The target is a tail assembly chaperone from Alphaproteobacteria.

Target sequence: MGDEIKTSAEAMEQAAGPRMHEVHTDDTTPNTRDQALPKKVKSQPVDQKSPAQWAYERTVVYLKKFEESLDDQHEVAMGFVGADAGVLRIEGMGYFDPDIVTFYGADPTGAKMQLVQHVSQLSVVFRALPKAVEQKAPNRIGFKLAQDLDTA

Starting minibinder sequence: SVFRIAIEATAALLEALEENKLESSLVTLVILQSEDKIKMKAKFANGVEVEKEFEYDEDEESEEEIRERLYEAAEEIFEEIIEKMREARERRNQ

Structure prediction before any mutation:
């Protein structure tokens, strides 16, 4: 049982929590809101996050959700609308305050890539690609990124 | 590694863009490494694009020489961005 009586500060903190709304054509499709969100996403009020931090955190939430829908033969890659960079198998993500998000990984030829984007131009597509033949298990970068957001 | 140095030079480029209030229109900045080459591409919302290739030879150059040349390349990219942004502004005003 949580607090039966909340202070004004506690009520505002909960009201400032993540807002998300989804409708799916299949009513049995899990809603992203039903997941356990990372600690930092839930506990820090949005108005105390930089645009970069907030965009990063939301991207991680959706990335992990997408990965959870994949079987063990597929892993996520990202496409970037307008970037003409193709699809990037993500190996890392970061942000650079106040408003830059960055992505690290490899392009389809295996070349190392960094992609840097301002939050106002951020537009990504998640794709399921077959894992590399030599890998025993698919990469799950979203799980690792979400775990980082759970640390104190 | 040379890729890590390129990332450092990219951070300096981003700071320069920020100081000139150009970062908010940055659609992408891509750094790509293959076969002893670094390609750097920047694309902006108004259609300005800059692309440079940087070739290096780790057998002939020290890490510090490559670093210096990469930072010079990033500076050249920044200067070209500024010039193309000025040209785009002038066309819009004509």
């Amino acid at each position: 049982m949580g607090d039966e009586i909340k202070t004004s500060a506690e009520a505002m903190e909960q009201a400032a929590g993540p807002r998300m709304h989804e409708v799916h054509t299949d009513d049995t499709t899990p809603n992203t809101r039903d997941q356990a969100l990372p600690k930092k996403v839930k506990s820090q009020p949005v108005d105390q996050k930089s645009p970069a931090q907030w965009a990063y955190e939301r991207t991680v939430v959706y990335l992990k959700k997408f990965e959870e829908s994949l079987d063990d033969q597929h892993e996520v890659a990202m496409g970037f609308v307008g970037a003409d960079a193709g699809v990037l198998r993500i190996e890392g993500m970061g942000y650079f305050d106040p408003d830059i998000v960055t992505f690290y990984g490899a392009d389809p030829t295996g070349a190392k890539m960094q992609l840097v984007q301002h939050v106002s131009q951020l537009s990504v597509v998640f794709r399921a690609l077959p894992k590399a033949v030599e890998q025993k298990a698919p990469n799950r970068i979203g799980f690792k990124l979400a775990q980082d957001l759970d640390t104190a | 590694s040379v890729f890590r140095i390129a990332i450092e030079a990219t951070a300096a480029l981003l700071e320069a863009l920020e100081e000139n209030k150009l970062e908010s229109s940055l659609v992408t900045l891509v750094i790509l490494q293959s076969e002893d080459k670094i390609k750097m591409k920047a694309k902006f919302a108004n259609g300005v694009e800059v692309e440079k290739e940087f070739e290096y030879d780790e057998d002939e150059e020290s890490e510090e020489e490559i670093r210096e040349r990469l930072y010079e390349a990033a500076e050249e990219i920044f200067e070209e961005i500024i010039e193309k942004m000025r040209e785009a502004r002038e066309r819009r005003n004509q």

All structures and binding outcomes are predictions from modeled complexes, not measurements.

The predicted interface for the binder change p.Glu23Asp+p.Ala45Gly is about as good as that of the starting design, which remains the incumbent. In a binder loop, Asp23 keeps a negative charge near target Asp99, just as Glu23 does. Gly45, also in a loop, gives up only a marginal contact with target Gln121.

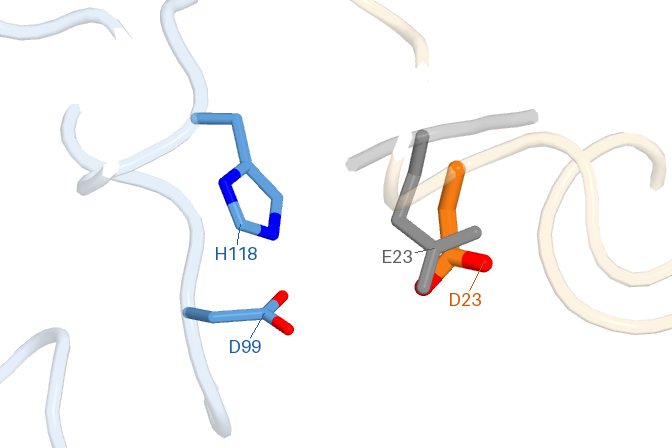
The p.Glu23Asp change near target Asp99 and His118, with the old side chain gray, the new one orange and target residues blue. In every panel, a dashed line is a polar contact in that particular model; the text follows the consensus of the predictions, so the two can differ.

According to the model, p.Ile7Met+p.Leu29Ile likely has little effect on binding, and the incumbent stays. Met7, in the binder's first helix, rests against target Tyr104 and Gln114 as isoleucine does. Ile29, in its first strand, keeps the backbone hydrogen bond with target Val116. Both positions remain hydrophobic.

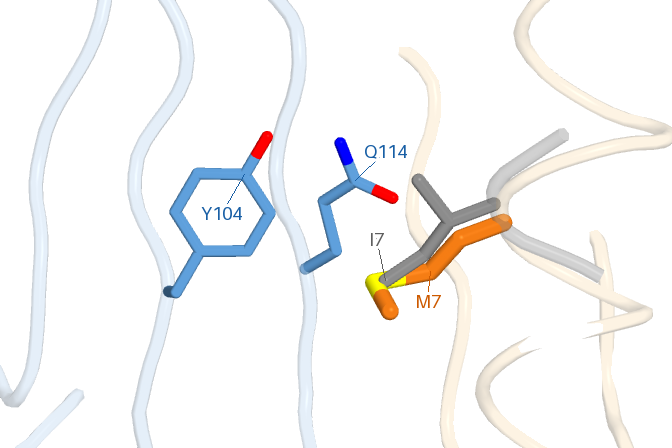
The p.Ile7Met change beside target Tyr104 and Gln114.

The candidate p.Leu26Asn is predicted to be a weaker binder than the incumbent and is discarded. Binder Leu26, in the loop before the first strand, forms a backbone hydrogen bond with target His118, whereas Asn26 only grazes target Gln121. Helix contacts also shift, with binder Ile7 leaving target Tyr104 and Gln114, so the polar side chain may alter how the binder sits.

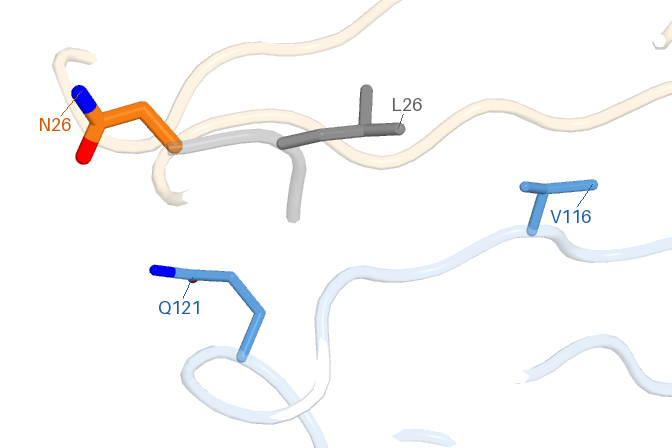
The p.Leu26Asn change with target Val116 and Gln121.

The computed effect of p.Gln33Val on binding is positive, and this candidate becomes the incumbent. Position 33, in the binder's first strand, retains its backbone hydrogen bond with target Lys112. Elsewhere, binder Thr10 and Leu32 gain packing against target Gln114 and Asp107, respectively. Valine is beta-branched and favors strand geometry, so it may steady the existing pairing.

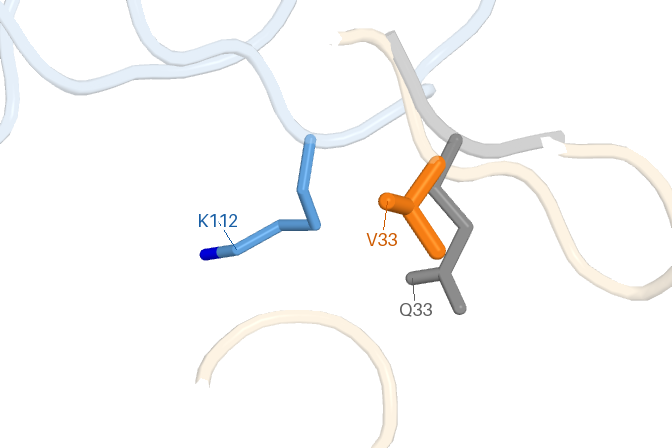
The p.Gln33Val change opposite target Lys112.

Predicted affinity after p.Leu29Asp is greatly reduced, and the change is dropped. Binder Leu29 pairs with target Val116 in the middle of the strand contact, but with Asp29 the binder cannot be placed reliably. No new contacts can be interpreted, though the cost of burying a charge and aspartate's low strand propensity are plausible causes.

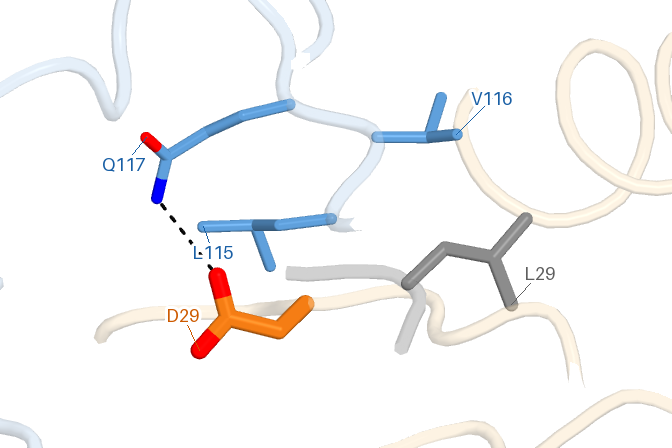
The p.Leu29Asp change with target Leu115, Val116 and Gln117.

Computed against the incumbent, p.Ile7Pro is flat for binding and is not kept. The packing of binder Ile7 against target Tyr104 and Gln114 fades to a light touch, and binder Leu32 loses target Asp107. Proline also tends to disturb helices, so the result suggests that position 7 contributes little.

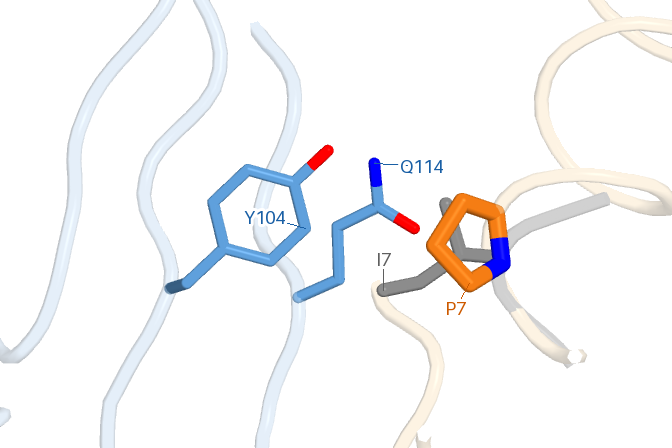
The p.Ile7Pro change beside target Tyr104 and Gln114.

The modeled interface for p.Leu14Met+p.Glu23Arg is likely on a par with that of the incumbent, which stands. Met14, in the binder's first helix, preserves leucine's contacts with target Ile100 and Val116. Binder Arg23 replaces the like-charge approach to target Asp99 with a salt bridge and leans on Ile100. This attractive pairing brings no evident gain, perhaps because water competes for the charges.

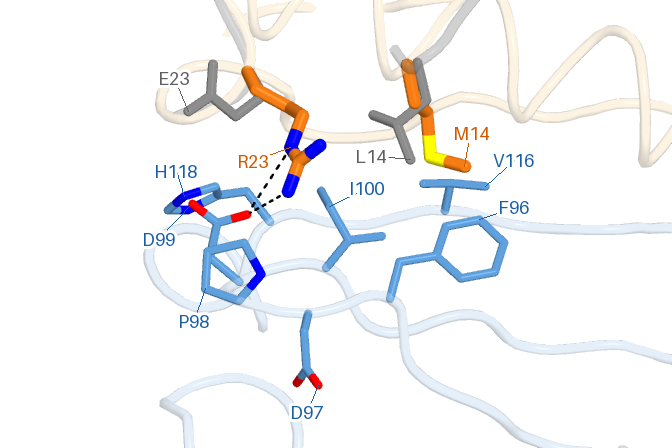
The p.Leu14Met+p.Glu23Arg changes near target Asp99, Ile100 and Val116.

The model indicates that p.Glu23Trp+p.Val30Tyr+p.Leu32Asp likely diminishes binding severely, and the candidate is rejected. Binder Trp23 trades proximity to target Asp99 for packing against Phe96 and Ile100, while binder Tyr30 keeps valine's contacts with target Met113 and Leu115. On the same binder strand, Asp32 still meets target Met113 but brings a negative charge close to Asp107, where leucine packs. That repulsion is a reasonable suspect, although no change is isolated.

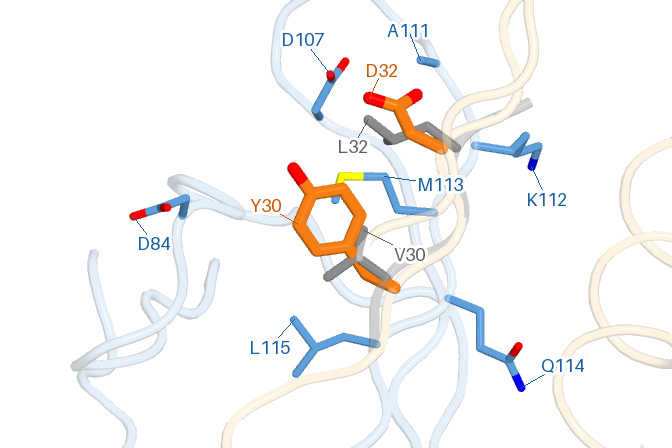
The p.Val30Tyr+p.Leu32Asp changes facing target Asp107, Met113 and Leu115.

As a variant of the incumbent, p.Val27Lys+p.Leu32Val+p.Lys43Arg is predicted to be a stronger binder, and all three changes are carried forward. Where binder Val27 hydrogen-bonds through its backbone to target Gln117, Lys27 pairs backbone to backbone with target His118 and lies against Gln121. Binder Val32 keeps target Met113 but loses Asp107. Arg43, in the binder's second strand, preserves lysine's hydrogen bond to the target Gly82 backbone and its salt bridge with Asp84.

Binder Glu23 also gains contact with target Ile100, while the first helix loses its packing against target Gln114. The pairing at position 27 may explain the gain, but the contributions cannot be separated.

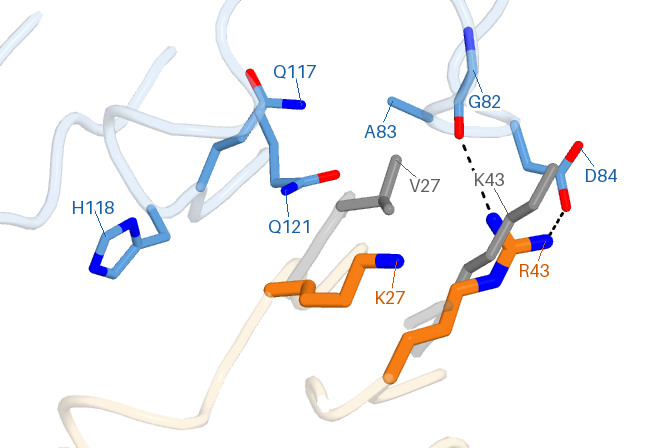
The p.Val27Lys+p.Lys43Arg changes with target Gly82, Asp84, His118 and Gln121.

The predicted effect of p.Glu23Asn is neutral, so the incumbent is retained. Binder Asn23 removes the negative charge near target Asp99 but only brushes target Ile100, against which glutamate packs. The two effects may cancel, or both may be small.

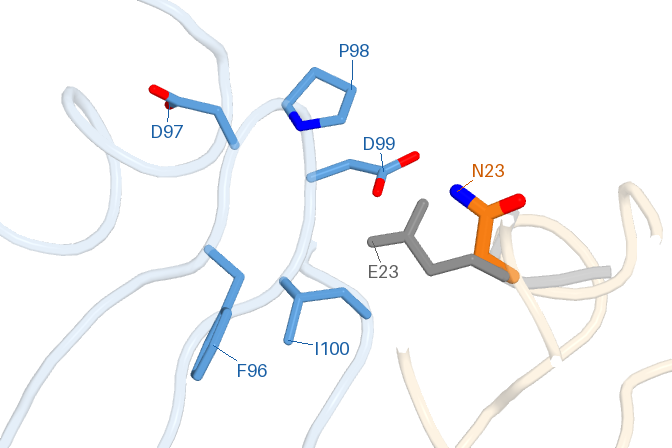
The p.Glu23Asn change beside target Phe96 through Ile100.

Expected affinity after p.Leu14Val+p.Glu23Arg is essentially unchanged, and neither change is adopted. The shorter binder Val14 scarcely reaches target Val116, leucine's packing partner. Binder Arg23 forms a salt bridge with target Asp99, hydrogen-bonds to the backbone of Phe96 and Asp97, and lies against Phe96 and Ile100. Lost helix packing could offset these contacts, but arginine also brings no gain alongside Met14, which preserves that packing.

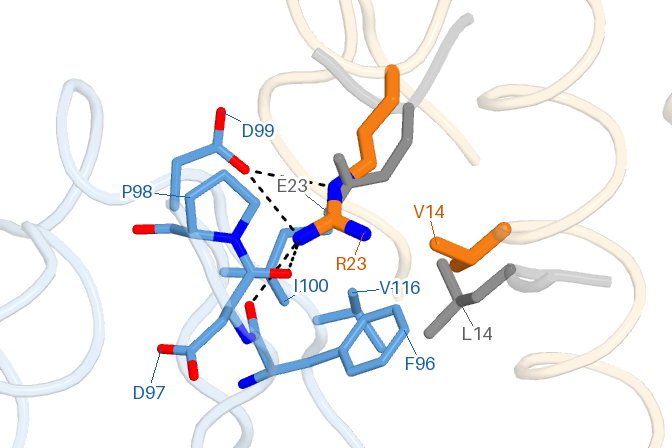
The p.Leu14Val+p.Glu23Arg changes with target Phe96 through Ile100 and Val116.

Computed against the incumbent, p.Phe3Gln+p.Leu26Tyr+p.Lys41Arg is strongly negative for binding and is set aside. In the binder's first helix, Phe3 contacts target Lys112 and Met113, whereas Gln3 keeps only Lys112. Binder Tyr26 packs against target Ile100 and Val116 where leucine makes only glancing contacts, and binder Glu23 loses its place by target Asp99 and Ile100. Arg41, in the binder's second strand, conserves the salt bridge to target Asp84. Either the lost aromatic ring or the bulkier loop residue could be responsible.

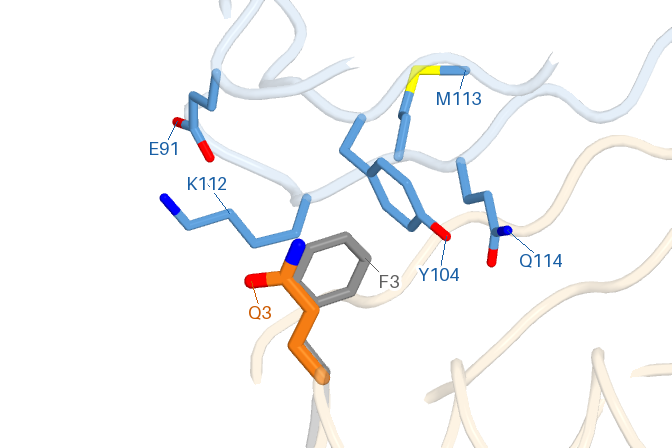
The p.Phe3Gln change near target Tyr104, Lys112, Met113 and Gln114.

The predicted interface for p.Glu23His is roughly equal to that of the incumbent, which stays. Binder His23 exchanges glutamate's charge and packing for faint contacts with target Pro98, Asp99, Ile100 and His118. Relieving the like-charge pair again appears to matter little.

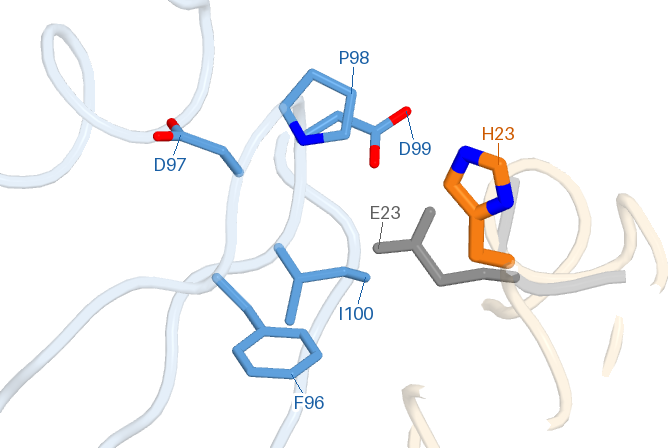
The p.Glu23His change beside target Phe96 through Ile100.

According to the model, p.Leu29Ile+p.Ile31Val likely enhances binding, making this candidate the incumbent. Binder Ile29 keeps both the backbone bond and the packing with target Val116. Binder Val31 keeps its backbone bond with target Gln114 but no longer packs against it, while binder Phe3 regains that contact. The contacts do not readily explain the gain. Ile29 gives no benefit earlier alongside Met7, so Val31 or the altered background may matter.

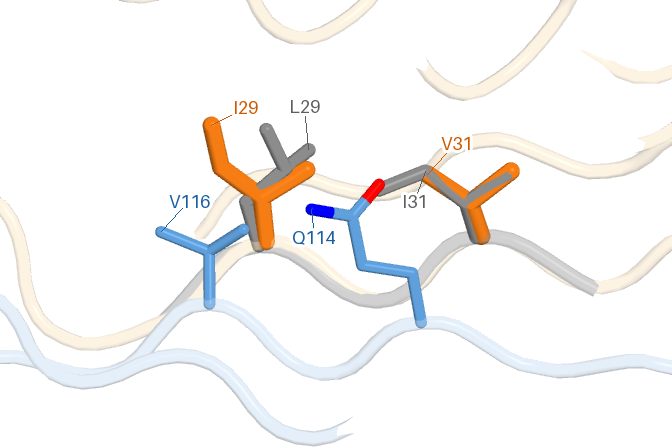
The p.Leu29Ile+p.Ile31Val changes opposite target Gln114 and Val116.

The candidate p.Ile7Gln+p.Val30Leu+p.Lys39Arg is predicted to bind about as well as the incumbent and is not retained. Binder Gln7 maintains the contact with target Tyr104, and position 39, in the binder's second strand, has no stable partner with either side chain. Binder Leu30 fits against target Ala85, Met113 and Leu115, where valine only skims the surface, yet the added packing yields no net advantage.

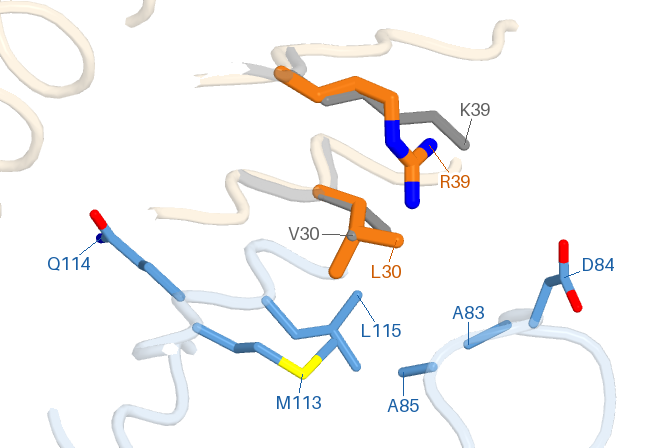
The p.Val30Leu+p.Lys39Arg changes with target Ala85, Met113 and Leu115.

The modeled effect of p.Ile29Met+p.Arg43Asp is neutral, leaving the incumbent in place. Binder Met29 preserves the backbone bond and packing with target Val116. Binder Asp43 loses arginine's hydrogen bond to target Gly82 and finds no replacement. That bond appears dispensable, unless shifted contacts at binder Phe3, Thr10 and Thr28 compensate.

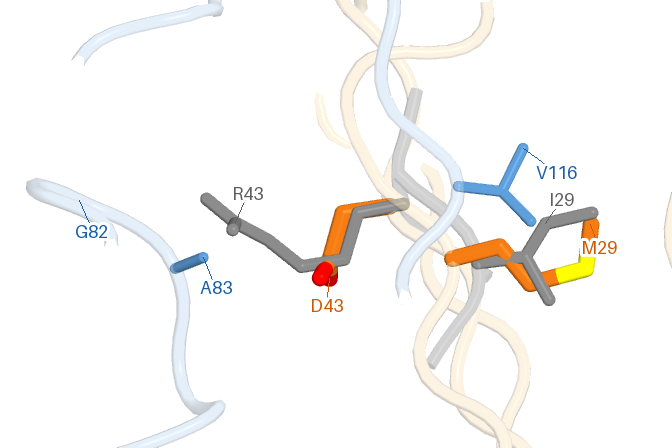
The p.Ile29Met+p.Arg43Asp changes with target Gly82, Ala83 and Val116.

The best design overall carries p.Val27Lys+p.Leu29Ile+p.Ile31Val+p.Leu32Val+p.Gln33Val+p.Lys43Arg. It is predicted to bind far better than the starting design, with a confidently modeled interface.

Final sequence: SVFRIAIEATAALLEALEENKLESSLKTIVVVVSEDKIKMKARFANGVEVEKEFEYDEDEESEEEIRERLYEAAEEIFEEIIEKMREARERRNQ

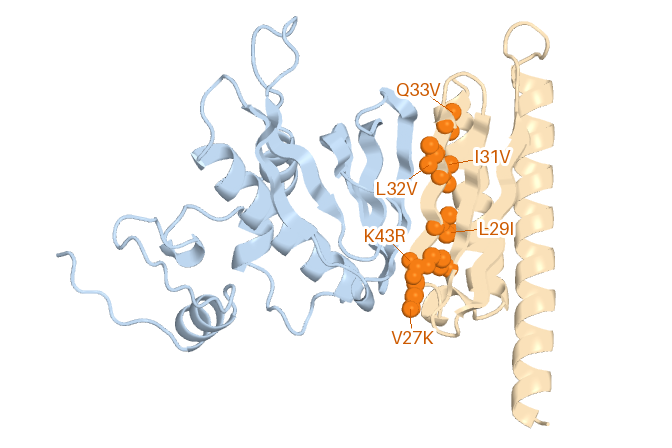
The final complex, with the target pale blue, the binder pale orange and side chains that differ from the start as orange spheres.

The predictions favor a binder strand whose positions 27, 29, 31 and 33 pair through the backbone with target His118, Val116, Gln114 and Lys112, respectively. Valine at 33 is the only individually demonstrated gain, while Lys27, Ile29, Val31, Val32 and Arg43 are favored as parts of combinations. Binder position 29 suits a hydrophobic side chain, whether leucine, isoleucine or methionine, and position 32 suits leucine or valine against target Met113. Beside the strand, binder Phe3 covers target Lys112 through Gln114, and binder Lys41 pairs with target Asp84.

The predictions disfavor aspartate at binder position 29 and asparagine at 26. Asp32, Gln3 and Tyr26 are also suspect, though seen only in combinations. Binder positions 7, 14, 23 and 43 tolerate varied side chains, and adding a salt bridge to target Asp99 brings no predicted benefit.